# Mutating a minibinder against the bacterial toxin Y4kP

Target, toxin Y4kP: MSKASLKWLRLALRDLDKIASYIAKDNPTAAQKVVQRIYEVALNLRDYPALGRLGRVPGTRELIISGFPFILVYRVKGRRVEILRVLHGARKWPPDKNNF

Starting minibinder, 89 residues: MSQEEYAKFLKEMLKKFKKKHPKEYEKLMELVKFIDEHPDDDPIVFSVGDDDGEGGISFSEGSAELNFIYAIPYLMLRRELKELKKEKQ

Modelled complex:
């Protein structure tokens, strides 16, 4: 039986690159370790898709990444987990526009 | 570290990735093509695990992790650096 798929939207990858670039200004190795941690947590959602709380945007869930100020915004469609955004915890969400 | 220095760091990791995982490197080139072909959408671009090929390029878990940590950030940062040079004109 194949595992559920994990899919990343373009905005989520862009969020990660901004996080990594910000951290890398001081410590590029730490930046990559943070990205690896976020990836590992997201991958675990394939086995535990309901782990995150119901999100502020209807149809989504939010999972706080333990030990870091990051939140995965995702949705579940059957056997597919879709990572929509990766938020820094102090960041405004949802944005003023209906932009996901 | 400057964004250019960070890009060099990621580029060196990409070179190592290509040598150790040449088949996965070729899939990365397919992902770059996919991103270029969908510049204005916000589609699914990166997939991990078995699926029906819907949205993005699918990778095995080991290959996907290395791409996610090093190669994709390099390619996206390189594009940002090109855009910043255009804005200074």
């Amino acid at each position: 039986m194949s595992k559920a798929s994990l899919k990343w939207l373009r905005l989520a990858l862009r969020d990660l690159d901004k996080i990594a670039s910000y951290i890398a200004k001081d410590n590029p190795t730490a930046a990559q370790k943070v990205v690896q941690r976020i990836y590992e947590v997201a991958l675990n959602l394939r086995d535990y898709p309901a782990l995150g709380r119901l999100g502020r945007v209807p149809g989504t869930r939010e999972l706080i990444i333990s030990g870091f100020p990051f939140i995965l915004v995702y949705r579940v469609k059957g056997r597919r987990v879709e990572i929509l955004r990766v938020l820094h915890g102090a960041r405004k969400w949802p944005p003023d526009k209906n932009n996901f | 570290m400057s964004q250019e220095e960070y890009a060099k760091f990621l580029k060196e990791m990409l070179k190592k990735f290509k040598k150790k995982h040449p088949k996965e490197y070729e899939k990365l080139m397919e992902l770059v093509k996919f991103i270029d072909e969908h510049p204005d959408d916000d589609p699914i671009v990166f997939s991990v695990g078995d699926d029906d090929g819907e949205g993005g390029i699918s990778f095995s878990e080991g290959s996907a992790e290395l791409n996610f940590i090093y190669a994709i950030p390099y390619l996206m940062l390189r594009r940002e650096l090109k855009e910043l040079k255009k804005e200074k004109q």

The site combined a target strand, from Ser5 to Leu9, with the helices beside it. In the starting design, binder Val45, Phe46 and Val48 paired with that strand through backbone hydrogen bonds to target Trp8 and Leu6. On the binder's third helix, Phe68 sat among target Trp8, Leu13, Leu16, Val35 and Tyr39. Acidic binder loop residues met target Lys3, Arg46 and Arg80.

Nothing was tested at the bench: all structures and all effects on binding were computed predictions. Each candidate was made from the best design so far, called the parent sequence.

## Aspartate 41 to proline

With aspartate 41 to proline in place, predicted binding fell. Binder Asp41, in the loop before the strand, had only grazed target Arg10, yet the variant could not be placed reliably on the target. Proline removes a negative charge and a backbone NH and restricts the loop's shape, any of which might have mattered.

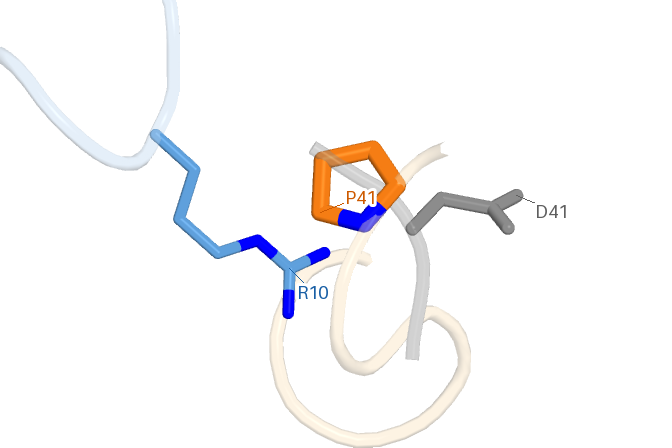
Aspartate 41 to proline, laid onto the parent's pose near target Arg10, with the old side chain gray, the new one orange and target residues blue. Only one of the repeated predictions is pictured each time, with dashes for its possible hydrogen bonds; only those that persist from model to model count as bonds in the text.

## Methionine 1 to phenylalanine

Should the binder carry methionine 1 to phenylalanine, its affinity was expected to fall. The terminal Met1 had rested against target Pro28 and shared a backbone hydrogen bond with target Lys25. No dependable complex emerged for the variant; perhaps a rigid ring fitted this spot less well than a flexible chain.

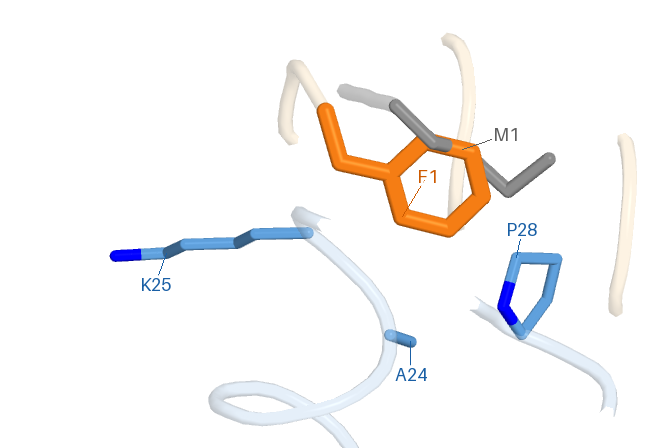
Methionine 1 to phenylalanine on the parent's pose, with target Ala24, Lys25 and Pro28.

## Aspartate 51 to alanine and glutamate 61 to leucine

Against the parent sequence, aspartate 51 to alanine with glutamate 61 to leucine was predicted to give a poorer binder, and its placement was uncertain. Of these loop residues, Asp51 had no lasting contact, while Glu61 had formed salt bridges with target Lys3 and Arg46. Leucine cannot form those bridges, a plausible cost, though neither mutation was tried alone.

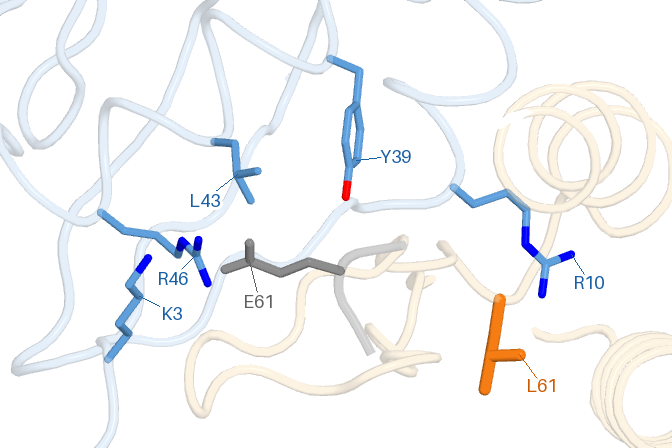
Glutamate 61 to leucine on the parent's pose, with target Lys3, Leu43 and Arg46.

## Isoleucine 44 to proline

The isoleucine 44 to proline variant was predicted to bind about as well as the parent sequence, which was retained. Just before the binder strand, Ile44 had lain against target Lys7, Leu9 and Glu82. Pro44 instead touched target Pro95 in a different binding arrangement, so the tie did not show that proline suited the original site.

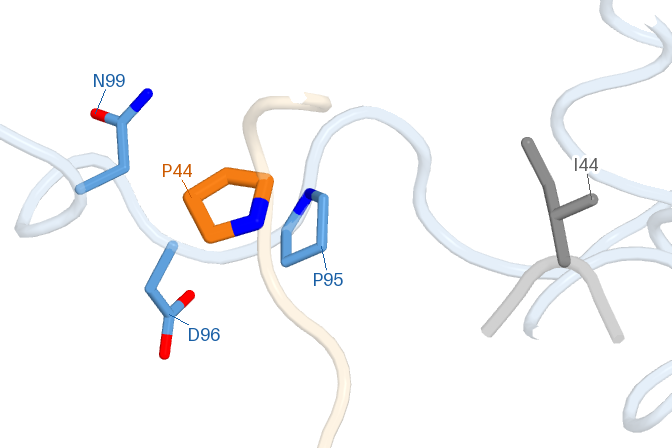
Isoleucine 44 to proline, with the old binder laid onto the new pose near target Pro95, Asp96 and Asn99.

## Aspartate 42 to glutamate and isoleucine 69 to leucine

Taken as a pair, aspartate 42 to glutamate and isoleucine 69 to leucine appeared to favor modelled binding strongly, and this candidate became the parent sequence. In the loop, Asp42 had touched target Leu11 and hydrogen-bonded to the backbone of Arg10 and Leu11, whereas Glu42 only brushed target Leu9 and Arg10. On the third helix, Leu69 kept isoleucine's contact with target Gln36 and also reached Val35. Target Ser21 gained a hydrogen bond from binder Arg79 and lost its contact with binder Tyr6.

Leucine branches farther from the backbone than isoleucine and suits helices better, so it may have improved the nonpolar fit. The gain could not be assigned to either mutation alone.

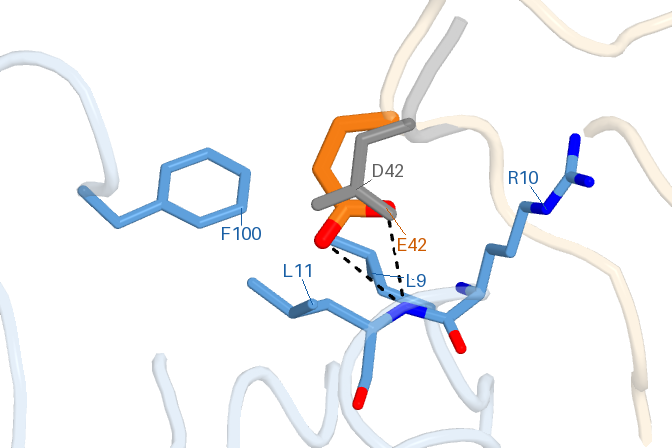
Aspartate 42 to glutamate, with target Leu9, Arg10 and Leu11.

## Aspartate 51 to serine and leucine 75 to lysine

Aspartate 51 to serine with leucine 75 to lysine was highly unfavorable for predicted binding and gave no trustworthy complex. Loop residue Asp51 had lacked a steady partner, and Leu75 on the third helix had lightly touched target Leu13 and Asp17. These sparse contacts did not explain so large a loss.

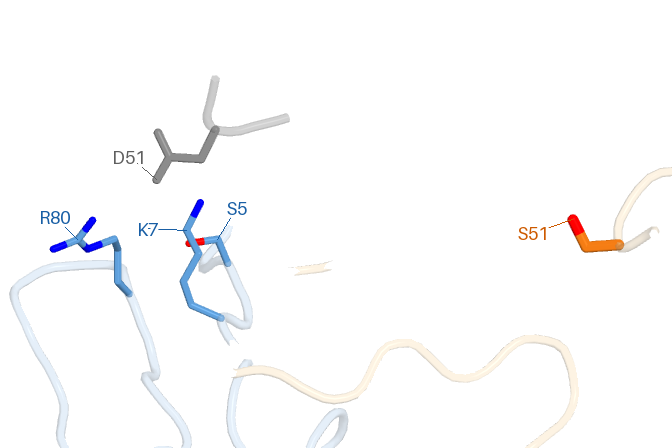
Aspartate 51 to serine on the parent's pose, with target Ser5, Lys7 and Arg80.

## Aspartate 40 to serine and glutamate 54 to asparagine

With aspartate 40 to serine and glutamate 54 to asparagine in place, computed binding fell sharply, and the binder's position was unresolved. Asp40 had skimmed target Arg10, while Glu54 had leaned on target Arg80 and formed a salt bridge with it. Each mutation removed a loop charge near an arginine, but this candidate could not separate their effects.

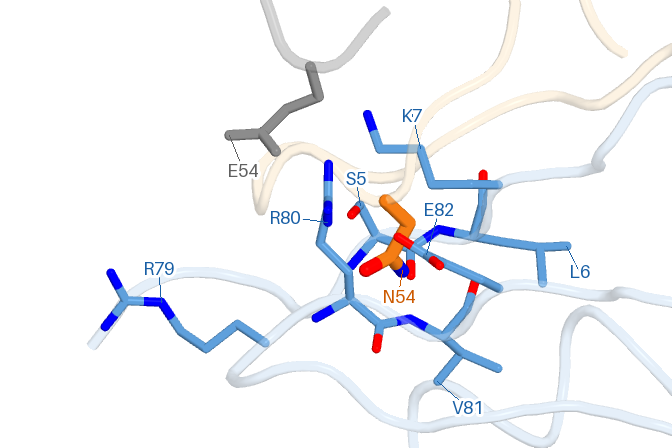
Glutamate 54 to asparagine on the parent's pose, with target Lys7, Arg80 and Glu82.

## Isoleucine 44 to lysine and aspartate 51 to leucine

Should the binder carry isoleucine 44 to lysine and aspartate 51 to leucine, its affinity was expected to drop steeply. Ile44 had contacted target Lys7 and Leu9, Asp51 had no regular partner, and the variant found no convincing fit. Lysine near target Lys7 might have been repelled. However, all three pairs that replaced Asp51 lost ground, so an indirect role for that aspartate remained possible.

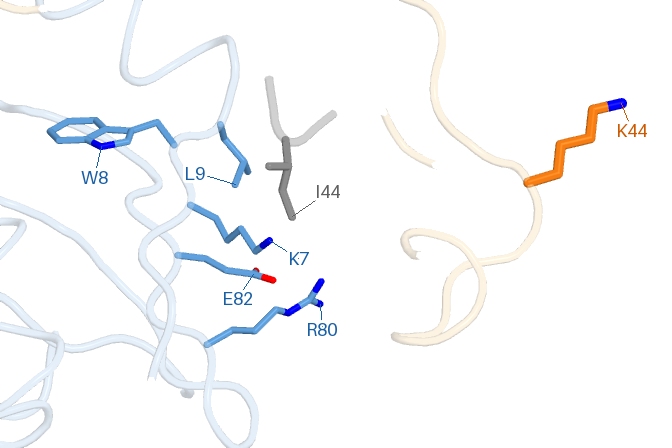
Isoleucine 44 to lysine on the parent's pose, with target Lys7, Leu9 and Glu82.

## Glutamate 42 to phenylalanine and valine 48 to glutamine

Against the parent sequence, glutamate 42 to phenylalanine with valine 48 to glutamine was predicted to give a much poorer binder, with no reliable placement. Glu42 had been marginal to the interface, while Val48 had paired with the backbone of target Leu6. Glutamine favors strands less than valine does and may have loosened that pairing, though the new ring in the loop could also have contributed.

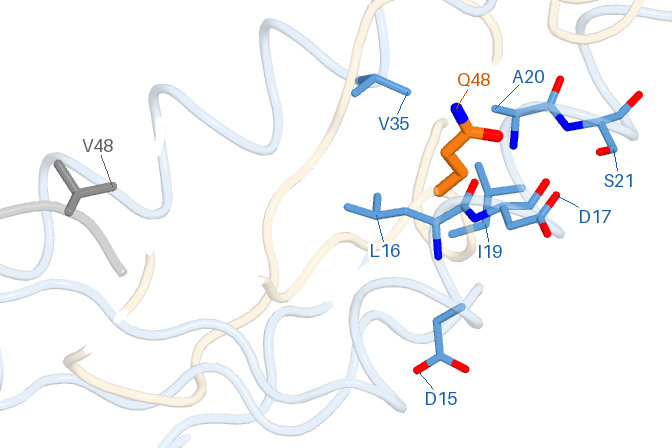
Valine 48 to glutamine on the parent's pose, with target Leu16, Ile19, Ala20 and Val35.

## Proline 43 to aspartate

The proline 43 to aspartate variant was predicted to bind more avidly than the parent sequence and replaced it. Asp43 preserved the loop's backbone hydrogen bond with target Arg10, and binder Asp50 gained a hydrogen bond to the backbone of target Lys3. A more pliable loop, or extra negative charge near a basic surface, may have helped, although Asp43 itself showed no salt bridge.

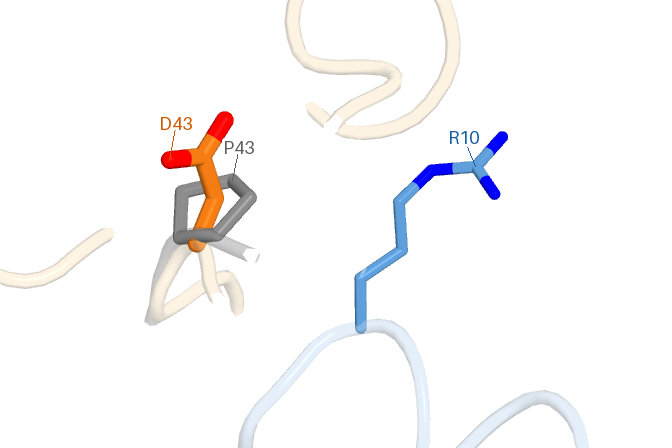
Proline 43 to aspartate, with target Arg10.

## Alanine 64 to methionine

Taken on its own, alanine 64 to methionine appeared to disfavor modelled binding. Ala64 on the third helix had just reached target Tyr39, but Met64 held no consistent contact. Neighboring Glu65 lost its hydrogen bond to target Gln36 and its contact with Tyr39, suggesting that the added bulk shifted the helix. New contacts from binder Met1, Ile44 and Phe46 did not compensate, nor did separating Glu65 from the like-charged target Glu40.

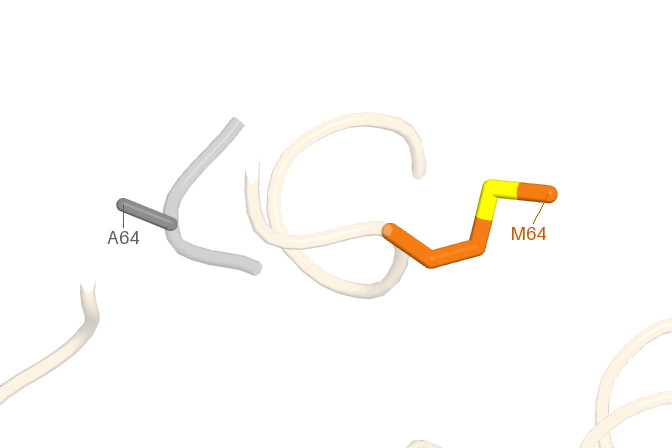
Alanine 64 to methionine, with the old binder laid onto the new pose and no target residue near enough to draw.

## Histidine 38 to tryptophan and methionine 76 to valine

Histidine 38 to tryptophan with methionine 76 to valine was very unfavorable for computed binding and left the complex ill-defined. Loop residue His38 had hydrogen-bonded through its backbone to target Arg10, and Met76 on the third helix had rested on target Ala20. Tryptophan might have crowded the loop, or the shorter valine might have fallen out of reach.

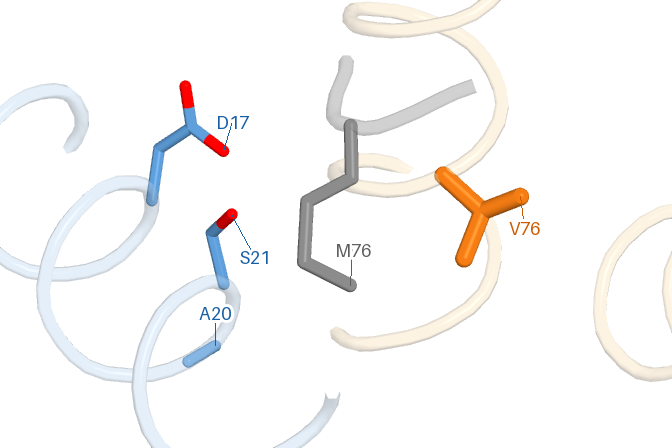
Methionine 76 to valine on the parent's pose, with target Asp17, Ala20 and Ser21.

## Aspartate 41 to tyrosine and phenylalanine 68 to isoleucine

With aspartate 41 to tyrosine and phenylalanine 68 to isoleucine in place, predicted binding fell heavily, and no credible arrangement emerged. By this stage, Asp41 had a salt bridge with target Arg14, and both touched and shared a backbone hydrogen bond with target Leu11. Phe68 had occupied the hydrophobic patch around target Trp8 and Tyr39. Tyrosine lacks the charge and isoleucine lacks the broad ring, so either could have been costly.

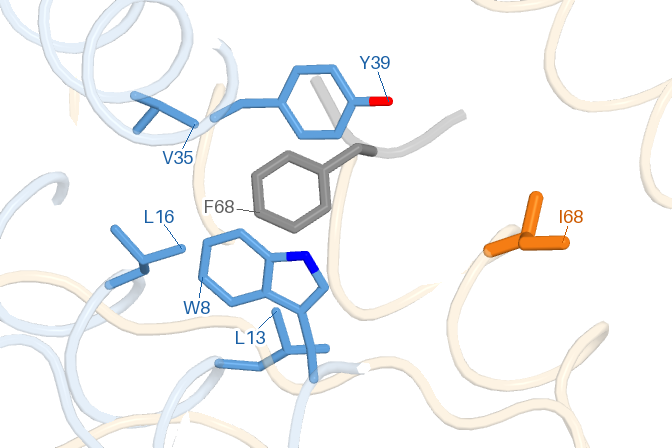
Phenylalanine 68 to isoleucine on the parent's pose, with target Trp8, Leu13, Leu16, Val35 and Tyr39.

## Aspartate 52 to serine and leucine 69 to arginine

Should the binder carry aspartate 52 to serine and leucine 69 to arginine, its affinity was expected to fall greatly. Loop residue Asp52 had only grazed target Arg80, while Leu69 had covered target Val35 and Gln36. The variant's contacts were too uncertain to read, but a charged arginine against nonpolar Val35 was a reasonable suspect.

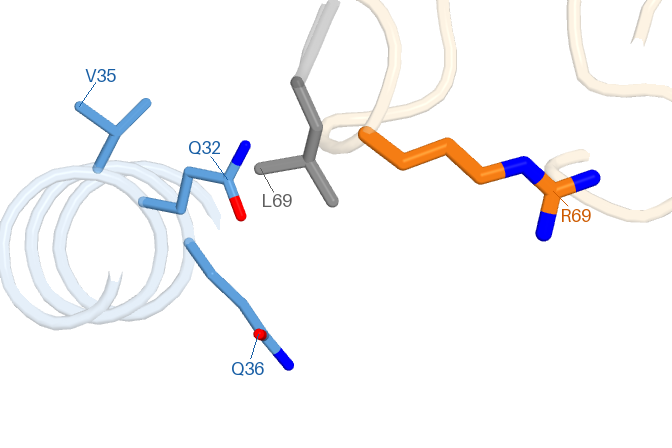
Leucine 69 to arginine, with target Gln32, Val35 and Gln36.

## Phenylalanine 9 to tyrosine and aspartate 50 to lysine

Against the parent sequence, phenylalanine 9 to tyrosine with aspartate 50 to lysine was predicted to give a better binder, and both were carried forward. On the first helix, Tyr9 maintained the ring contact with target Pro28. In the loop, Lys50 gave up aspartate's contacts with target Ser2 and Lys3, including the hydrogen bond. Binder Val48 newly pressed against target Leu6, while binder Ile35 stopped packing against target Arg10. The strand may have settled more closely, but the responsible mutation was not identified.

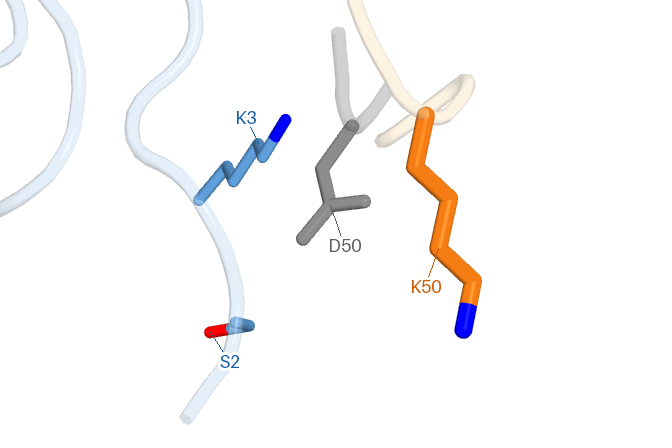
Aspartate 50 to lysine, with target Ser2 and Lys3.

## Glutamate 54 to asparagine

The glutamate 54 to asparagine variant was expected to bind about as well as the parent sequence and was not kept. Asn54 lost the salt bridge with target Arg80 and only brushed Arg80 and Lys7. That bridge therefore seemed dispensable. The earlier loss with this mutation may have come from aspartate 40 to serine or from the combination, although the parent had since changed.

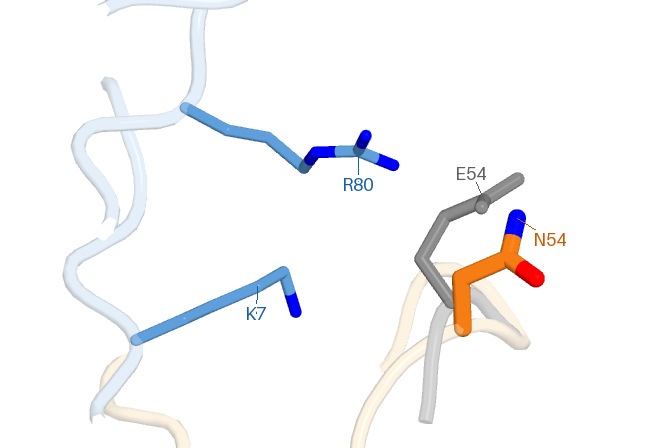
Glutamate 54 to asparagine, with target Lys7 and Arg80.

## Phenylalanine 17 to leucine and tyrosine 70 to histidine

Taken together, phenylalanine 17 to leucine and tyrosine 70 to histidine appeared to disfavor modelled binding strongly. Neither original residue, on the first and third helices respectively, had steadily touched the target. Leu17 did not either, and His70 made only glancing contact with target Val35, Gln36 and Tyr39. Binder Ile44 lost contact with target Glu82, as did binder Val48 with target Tyr39. The original rings may have supported the binder's own fold.

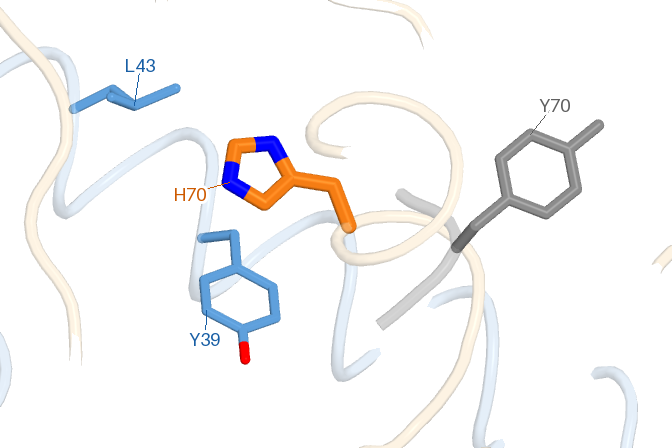
Tyrosine 70 to histidine, with the old binder laid onto the new pose near target Tyr39 and Leu43.

## The final design and what the target favored

Best design overall: MSQEEYAKYLKEMLKKFKKKHPKEYEKLMELVKFIDEHPDDEDIVFSVGKDDGEGGISFSEGSAELNFLYAIPYLMLRRELKELKKEKQ

It carried aspartate 42 to glutamate, isoleucine 69 to leucine, proline 43 to aspartate, phenylalanine 9 to tyrosine and aspartate 50 to lysine. It was predicted to bind far better than the starting design, with a confidently modelled interface.

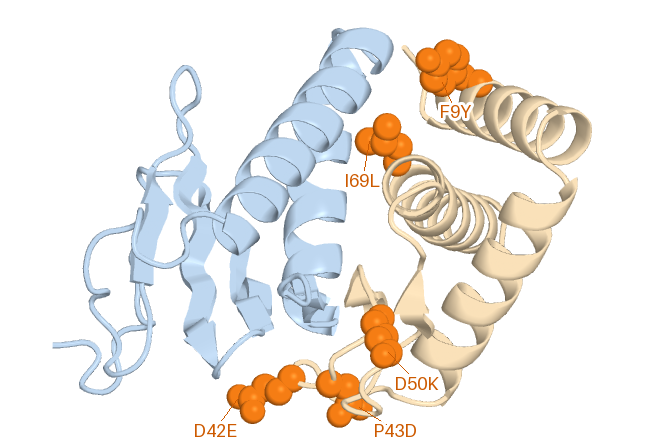
The final complex, with the target pale blue, the binder pale orange and side chains that differ from the start as orange spheres.

The predictions favored a binder strand, with nonpolar Val45, Phe46 and Val48, paired to target Leu6 and Trp8. Beside it they favored a hydrophobic helix face: aromatic Phe68, aliphatic Leu69 and Ile72 over the patch around target Leu16 and Val35, and a long Met76 reaching target Ala20. Polar contacts bordered this face, from binder Glu65 to target Gln36 and from binder Arg79 to target Asp17 and Ser21.

The favored designs also kept an acidic loop at positions 40 to 43 near target Arg10 and Arg14, Glu61 opposite target Arg46, and a ring at position 9 against target Pro28. Negative charge was not needed everywhere, as positions 50 and 54 showed. Single mutations argued against proline at 41, phenylalanine at 1 and a bulky methionine at 64. Less certainly, the paired predictions argued against positive charge at 44, 69 or 75, glutamine at 48, replacing Asp51, and shrinking the aromatic residues at 17, 68 and 70.